# A nanobody against a DUF86 protein

A tryptophan, with a tyrosine as its neighbour, marks a largely helical patch of a DUF86 domain-containing protein from an unclassified betaproteobacterium. This patch, a mixture of hydrophobic and charged side chains, is the target of a nanobody. Every structure and binding outcome here is a computed prediction, with no experiment behind it.

Target sequence: MPRRPEELLGDVLAAVAAIRAYTREGKRAFLHNPMARDAVIARILQIGEAVKAAQAGGLELERLAPEVPWPQIAGMRDVLSHQYWRTDPEIVWAVVEKDLKPLAAAIRRIRRRRQPT

Starting nanobody: QVQLQESGGGLVQPGGSLRLSCAASGRTSGLYFMGWFRQAPGKGREFVASITWSSGNTDYTDSVKGRFTISRDNAKNTMYLQMNNLKPEDTATYYCARWKIDGLRFLERKPDHWGQGTQVTVSS

Numbering runs sequentially along each chain, without an antibody scheme. Changes are always in the nanobody, and the residues they touch are the target's. Each candidate is built on and compared with the working design, the best so far.

## CDR3 and CDR2 around the target's Ile91 and Asp88

The first candidate has isoleucine in place of Phe106, a CDR3 residue lying against Ile91. It is predicted to bind more weakly. Ile106 touches Trp85 instead, and the nanobody's Leu31 also loses Ile91, suggesting that the ring helps hold this hydrophobic cluster together.

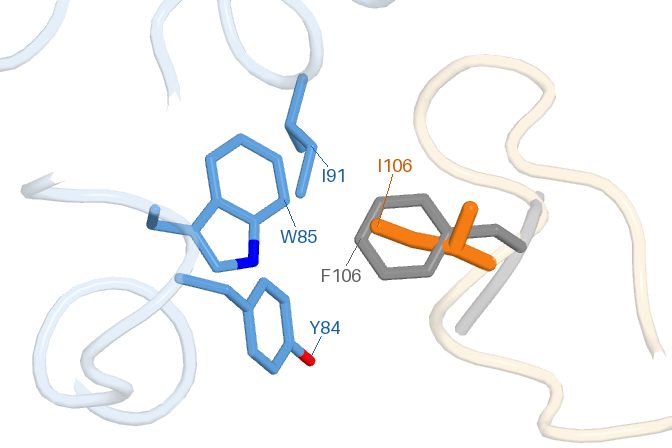
Isoleucine in place of Phe106 near the target's Tyr84, Trp85 and Ile91, with the old side chain gray, the new one orange and target residues blue. In every panel, a dashed line is a polar contact in that particular model; the discussion ignores those that don't recur across predictions.

In CDR2, serine replaces Thr52, which grazes Asp88 and Ile91; aspartate replaces Ser55, hydrogen-bonded to Asp88; and arginine replaces Asn57, which touches Tyr84 and bonds to Thr87. Predicted binding is weaker. Arg57 keeps the Thr87 bond, but Ser52 has no steady partner, and Asp55 brings a negative charge close to Asp88, a likely repulsion.

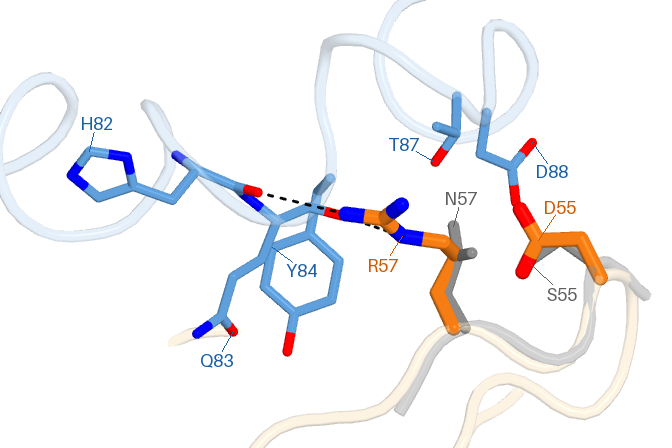
Arginine at 57 and aspartate at 55, beside the target's Tyr84, Thr87 and Asp88.

Leucine in place of Phe106 alters the Ile91 contact again. This candidate, too, is predicted to bind more weakly. Leu106 hardly reaches Ile91, and Leu31 again loses it, so hydrophobicity alone seems insufficient.

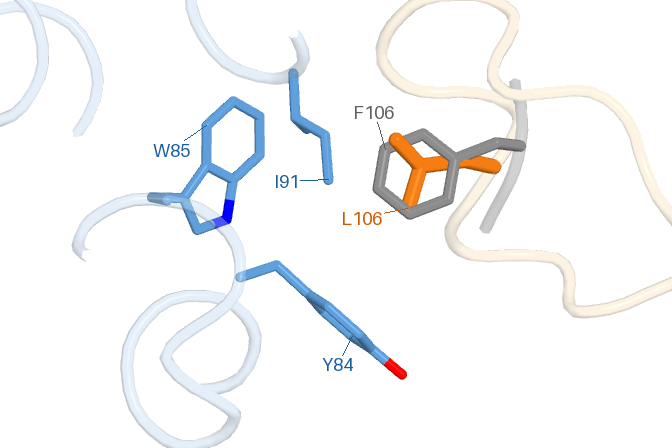
Leucine in place of Phe106, near the target's Tyr84, Trp85 and Ile91.

Next, isoleucine replaces Leu104, which nestles among Ile73, Met76, Val95 and Asp99; lysine replaces Arg105, which touches Pro69 and bonds to the Glu67 backbone; and tyrosine replaces Phe106, against Ile91. Predicted binding is about the same, and the starting design stays. Ile104 keeps the backbone hydrogen bond that leucine makes to Asp99, Lys105 keeps only Pro69, and Tyr106 meets Tyr84 and Ile91 while bonding to Trp85. These conservative changes may be individually neutral or may offset one another.

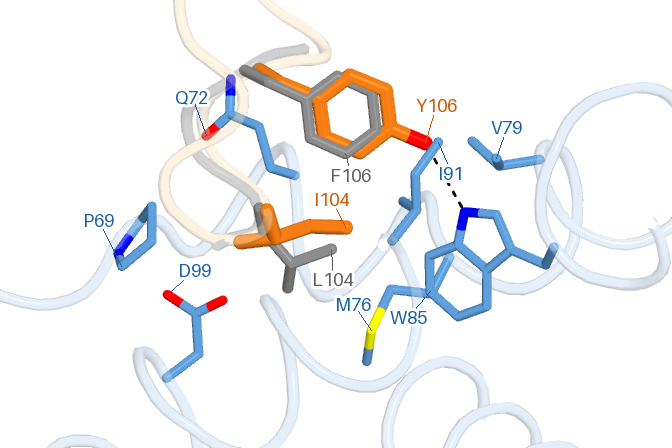
Isoleucine at 104 and tyrosine at 106, among the target's Met76, Trp85, Ile91 and Asp99.

Arginine goes in place of Thr52, at the edge of Asp88 and Ile91, with tryptophan for Ile101, against Ile91, and tyrosine for Gly103, which skims Ala94, Val95, Lys98 and Asp99. The candidate is predicted to bind far more weakly, and no reliable placement emerges. Three larger side chains may simply not fit.

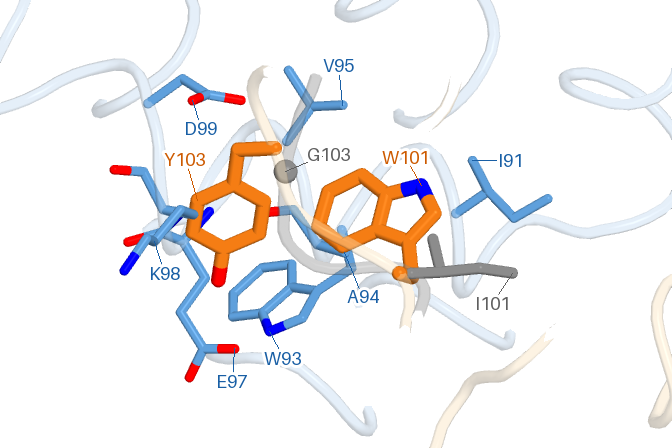
Tyrosine at 103 and tryptophan at 101, overlaid on the working design's pose near the target's Ile91, Ala94, Val95 and Lys98.

## From the target's Tyr84 to Asp99

Valine in place of Asn57 alters the residue that touches Tyr84 and hydrogen-bonds to Thr87. The candidate is predicted to bind more tightly and becomes the working design. Val57 rests against Gln83, Tyr84 and Thr87, and the nanobody's Phe33 and Thr52 now reach Tyr84 too. Snug packing around that ring appears to be worth more than the lost bond.

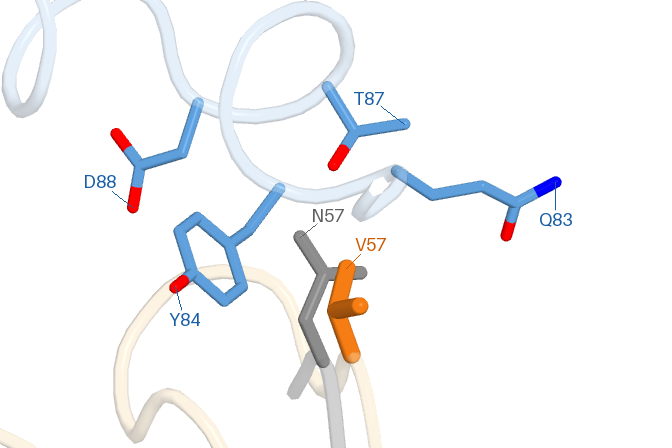
Valine in place of Asn57, beside the target's Gln83, Tyr84 and Thr87.

Threonine then replaces Val57 in that cluster, along with phenylalanine for Ile101, against Ile91, and leucine for Gly103, close to Ala94 and Val95. Much weaker binding is predicted, with no trustworthy pose. Crowding in CDR3 is plausible, though the polar threonine could contribute.

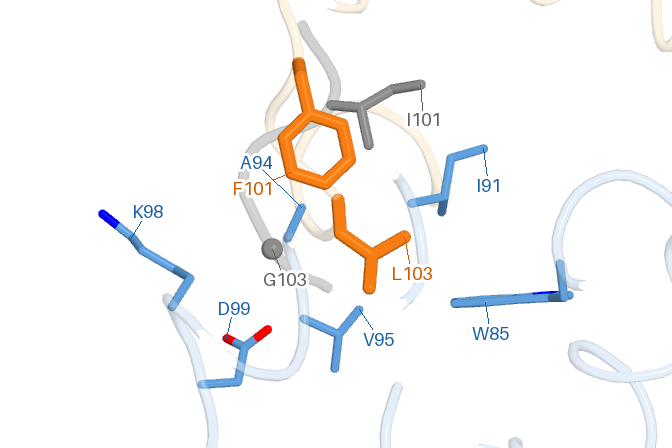
Leucine at 103 and phenylalanine at 101, overlaid on the working design's pose near the target's Ile91, Ala94 and Val95.

Another candidate has glycine for Ser55, beside Asp88; arginine for Gly103, skimming Ala94 and Val95; and tyrosine for Leu104, among Pro69, Ile73, Met76, Val95 and Asp99. It is predicted to bind far more weakly. Arg103 forms a salt bridge with Asp99 and the Gly55 backbone bonds to Asp88, but the nanobody shifts. Tyr104 lacks the Ile73 and Val95 contacts, while Phe33 and Thr52 leave Tyr84. The new bonds apparently cannot repay the lost packing.

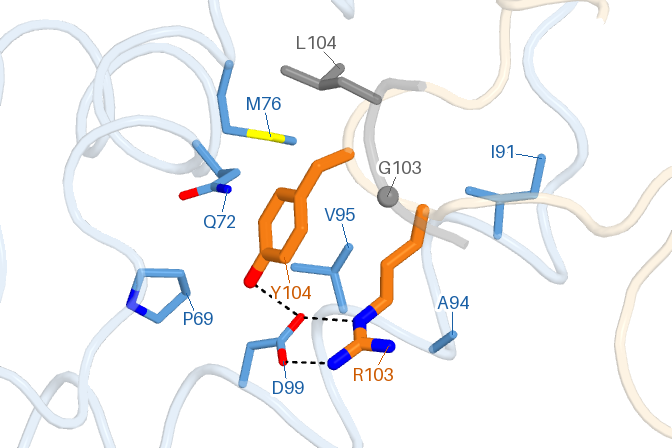
Tyrosine at 104 and arginine at 103 near the target's Met76, Val95 and Asp99, with the old binder overlaid on the new pose.

Tyrosines replace Ser55, against Asp88, and Asp59, which grazes His82, while methionine replaces Arg105, the partner of Glu67 and Pro69. Predicted binding falls sharply. The complex is too uncertain for its contacts to explain why.

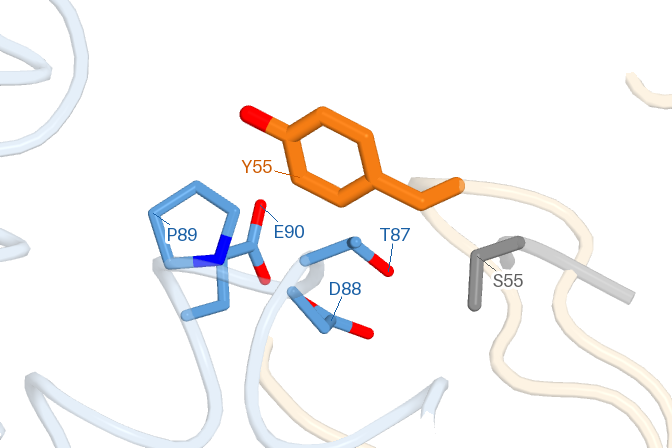
Tyrosine in place of Ser55, near the target's Thr87, Asp88 and Glu90.

## CDR1 and CDR3, from the target's Glu90 to Val79

Serine in place of Leu31, against Glu90, comes with aspartate for Phe33, against Tyr84, and phenylalanine for Leu107, against Gln72 and Val79. The prediction is for far weaker binding, without a dependable pose. Losing two hydrophobic CDR1 side chains could be responsible, as could the ring at 107.

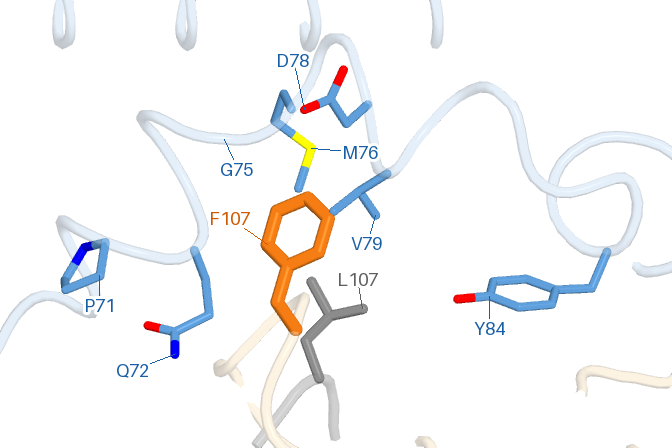
Phenylalanine in place of Leu107, overlaid on the working design's pose near the target's Gln72, Met76 and Val79.

Arginine replaces Ser54 and asparagine replaces Ser55, both partners of Asp88, and isoleucine replaces Phe106, which now spans Tyr84, Trp85 and Ile91. This combination is predicted to bind more weakly. Arg54 makes a salt bridge with Asp88 and Asn55 bonds to the Thr87 backbone, but Ile106 retains only Tyr84. Since that change is unfavorable alone in the starting design, it is the likeliest cause.

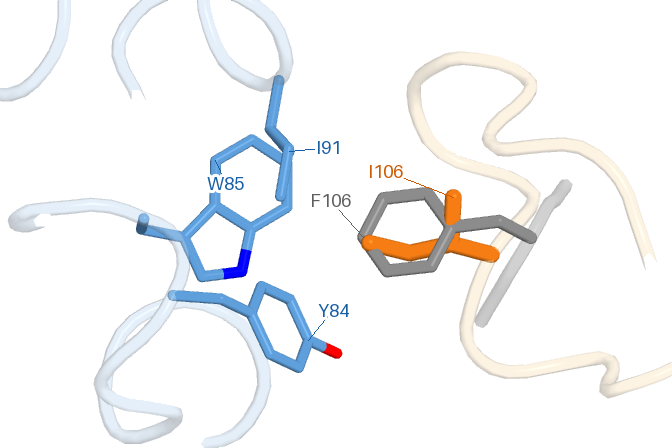
Isoleucine in place of Phe106, beside the target's Tyr84, Trp85 and Ile91.

The next candidate carries aspartate for Leu31, against Glu90; isoleucine for Ser55, against Asp88; and leucine for Ile101, against Ile91. Binding is predicted to be much weaker. Ile55 still touches Asp88 and Leu101 adds Glu90 and Ala94, but Asp31 sits near both acids, and Ser54 loses its bond to Asp88. Charge repulsion is again a likely contributor.

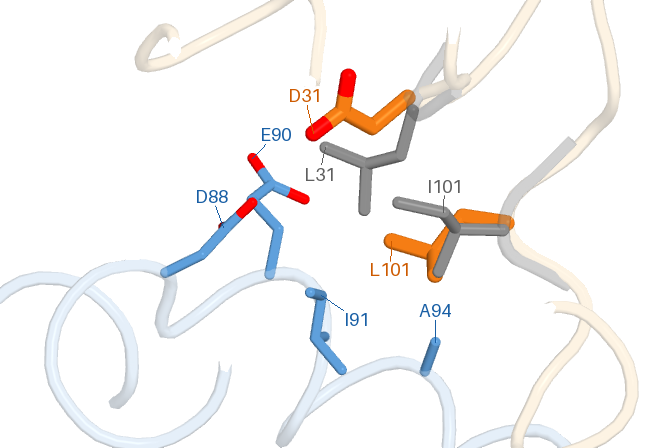
Leucine at 101 and aspartate at 31, near the target's Asp88, Glu90, Ile91 and Ala94.

Phenylalanine in place of Leu107, the partner of Gln72 and Val79, now comes alone. It is predicted to bind far more weakly. The ring keeps Val79 but trades Gln72 for Tyr84 and Trp85, while Phe106 loses Trp85 and Thr52 loses Tyr84. It seems to intrude on its neighbours' packing.

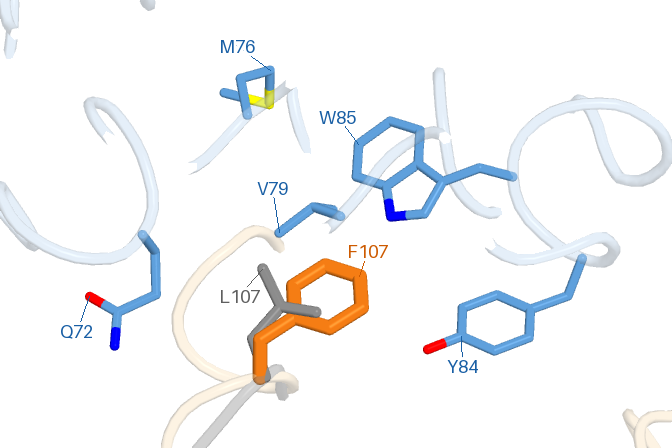
Phenylalanine in place of Leu107, among the target's Gln72, Val79, Tyr84 and Trp85.

Threonine replaces Leu31, against Glu90; glutamate replaces Asp59, at the fringe of His82; and glutamine replaces Gly103, close over Ala94 and Val95. Far weaker binding is predicted, and the pose is unresolved. Every candidate with a side chain at 103 fares this badly, hinting at a lack of room, although none changes it alone.

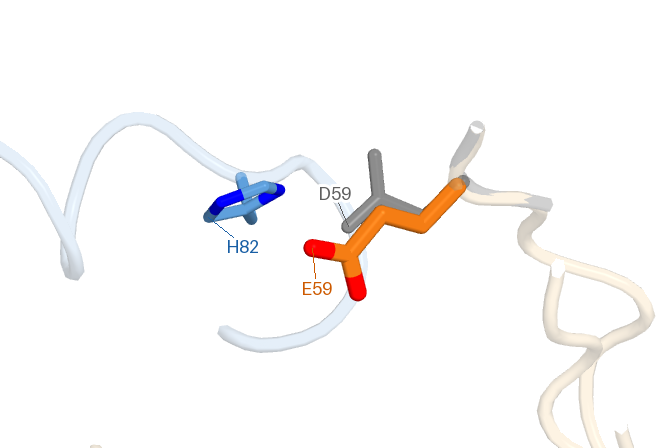
Glutamate in place of Asp59, overlaid on the working design's pose near the target's His82.

## The charged rim and the target's Tyr84

Lysine goes in place of Ser54, hydrogen-bonded to Asp88, with valine for Ile101, against Ile91, and tyrosine for Asp102, which by now only brushes Lys98. Tighter binding is predicted, and all three changes enter the working design. Lys54 forms a salt bridge with Glu90, Tyr102 lies along Lys98, and Val101 makes only light contact as Phe33 gains Ile91. Charge pairing and a ring against the lysine's hydrocarbon stem could both help, but their shares cannot be separated.

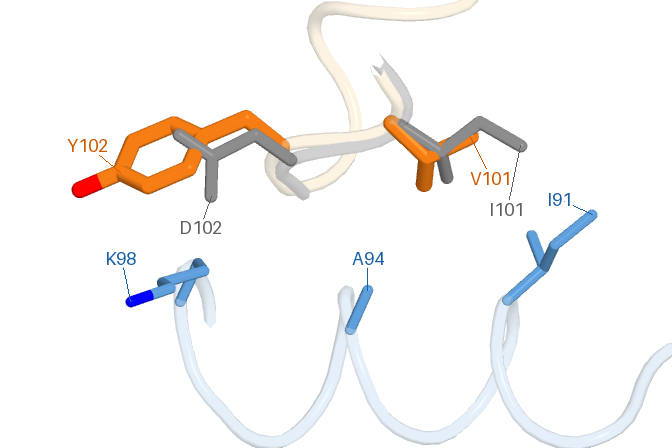
Valine at 101 and tyrosine at 102, near the target's Ile91, Ala94 and Lys98.

Tyrosine in place of Val57 alters the contact with Gln83, Tyr84 and Thr87. The candidate is predicted to bind much more weakly. Tyr57 bonds to the His82 backbone but leaves Thr87, and across the interface Leu104 loses Pro69 and Phe106 loses Trp85. The large ring may disturb how the whole nanobody sits.

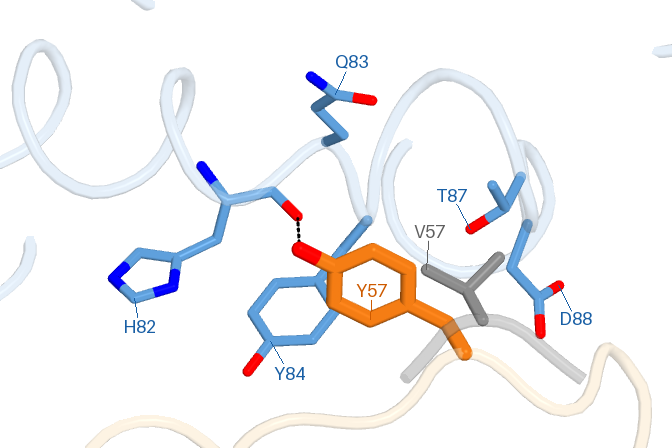
Tyrosine in place of Val57, beside the target's His82, Gln83, Tyr84 and Thr87.

Leucine replaces Phe33, which bridges Tyr84 and Ile91; serine replaces Thr52, which touches Tyr84 and bonds to Asp88; and aspartate returns in place of Tyr102, along Lys98. Predicted binding weakens. Asp102 makes a salt bridge with Lys98 and Ser52 keeps the Asp88 bond, but neither Ser52 nor Leu33 holds Tyr84. Thinner packing around that ring is a plausible cost.

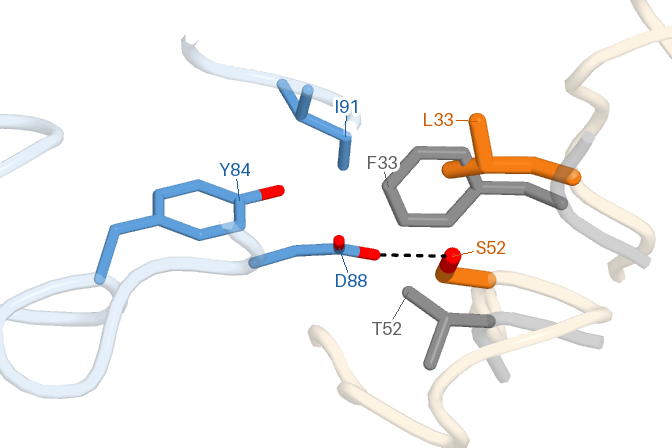
Serine at 52 and leucine at 33, near the target's Tyr84, Asp88 and Ile91.

Phenylalanine replaces Leu31, against Glu90 and Ile91; tyrosine replaces Ser55, bonded to Asp88; and tryptophan replaces Phe106, against Tyr84, Trp85 and Ile91. This candidate is predicted to bind far more weakly. Phe31 adds Asp88 and Tyr55 reaches Pro89, but the hydrogen bond at 55 disappears and Trp106 misses Trp85. The extra bulk seems to fit less well.

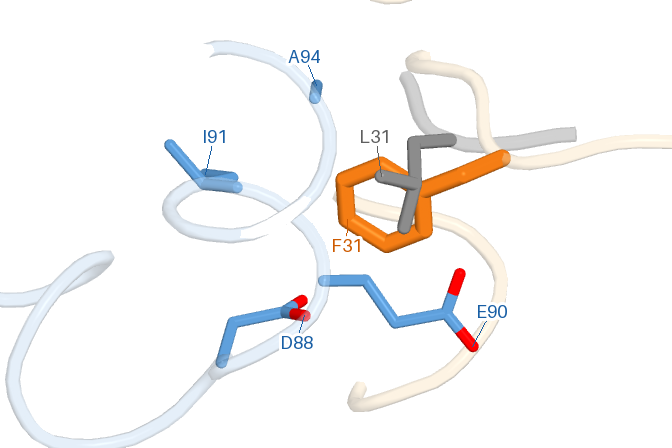
Phenylalanine in place of Leu31, near the target's Asp88, Glu90 and Ile91.

## What this surface asks of a binder

The best design carries Lys54, Val57, Val101 and Tyr102. It is predicted to bind more tightly than the start, with a confidently modelled interface.

Final nanobody: QVQLQESGGGLVQPGGSLRLSCAASGRTSGLYFMGWFRQAPGKGREFVASITWKSGVTDYTDSVKGRFTISRDNAKNTMYLQMNNLKPEDTATYYCARWKVYGLRFLERKPDHWGQGTQVTVSS

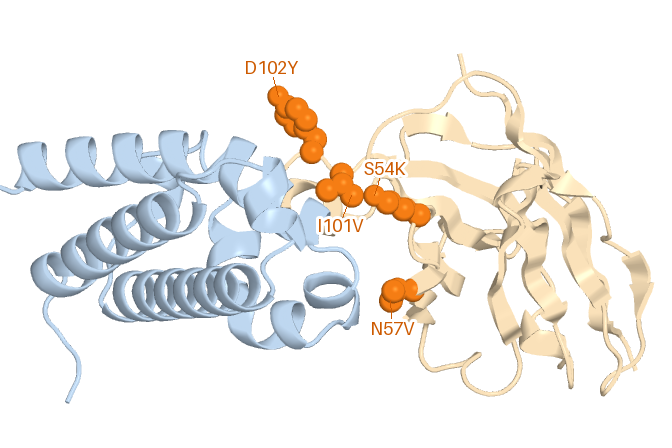
The final complex, with the target pale blue, the nanobody pale orange and the side chains that differ from the start as orange spheres.

The predictions favor close hydrophobic packing around the target's Tyr84, Trp85 and Ile91. On the nanobody, single changes support a compact valine at 57, phenylalanine over aliphatic residues at 106, and leucine over phenylalanine at 107. Combined changes suggest keeping Leu31, Phe33 and Thr52, along with an aliphatic residue at 104 that reaches Met76 and Val95 while its backbone bonds to Asp99.

At the rim, they favor a small hydrogen-bond donor at 55 for the target's Asp88 and, as a set, Lys54 facing Glu90, a small Val101, and Tyr102 along Lys98. They disfavor acids near Asp88 and Glu90, large rings at 57 and 107, probably any side chain at 103, and new polar bonds gained at the expense of core packing.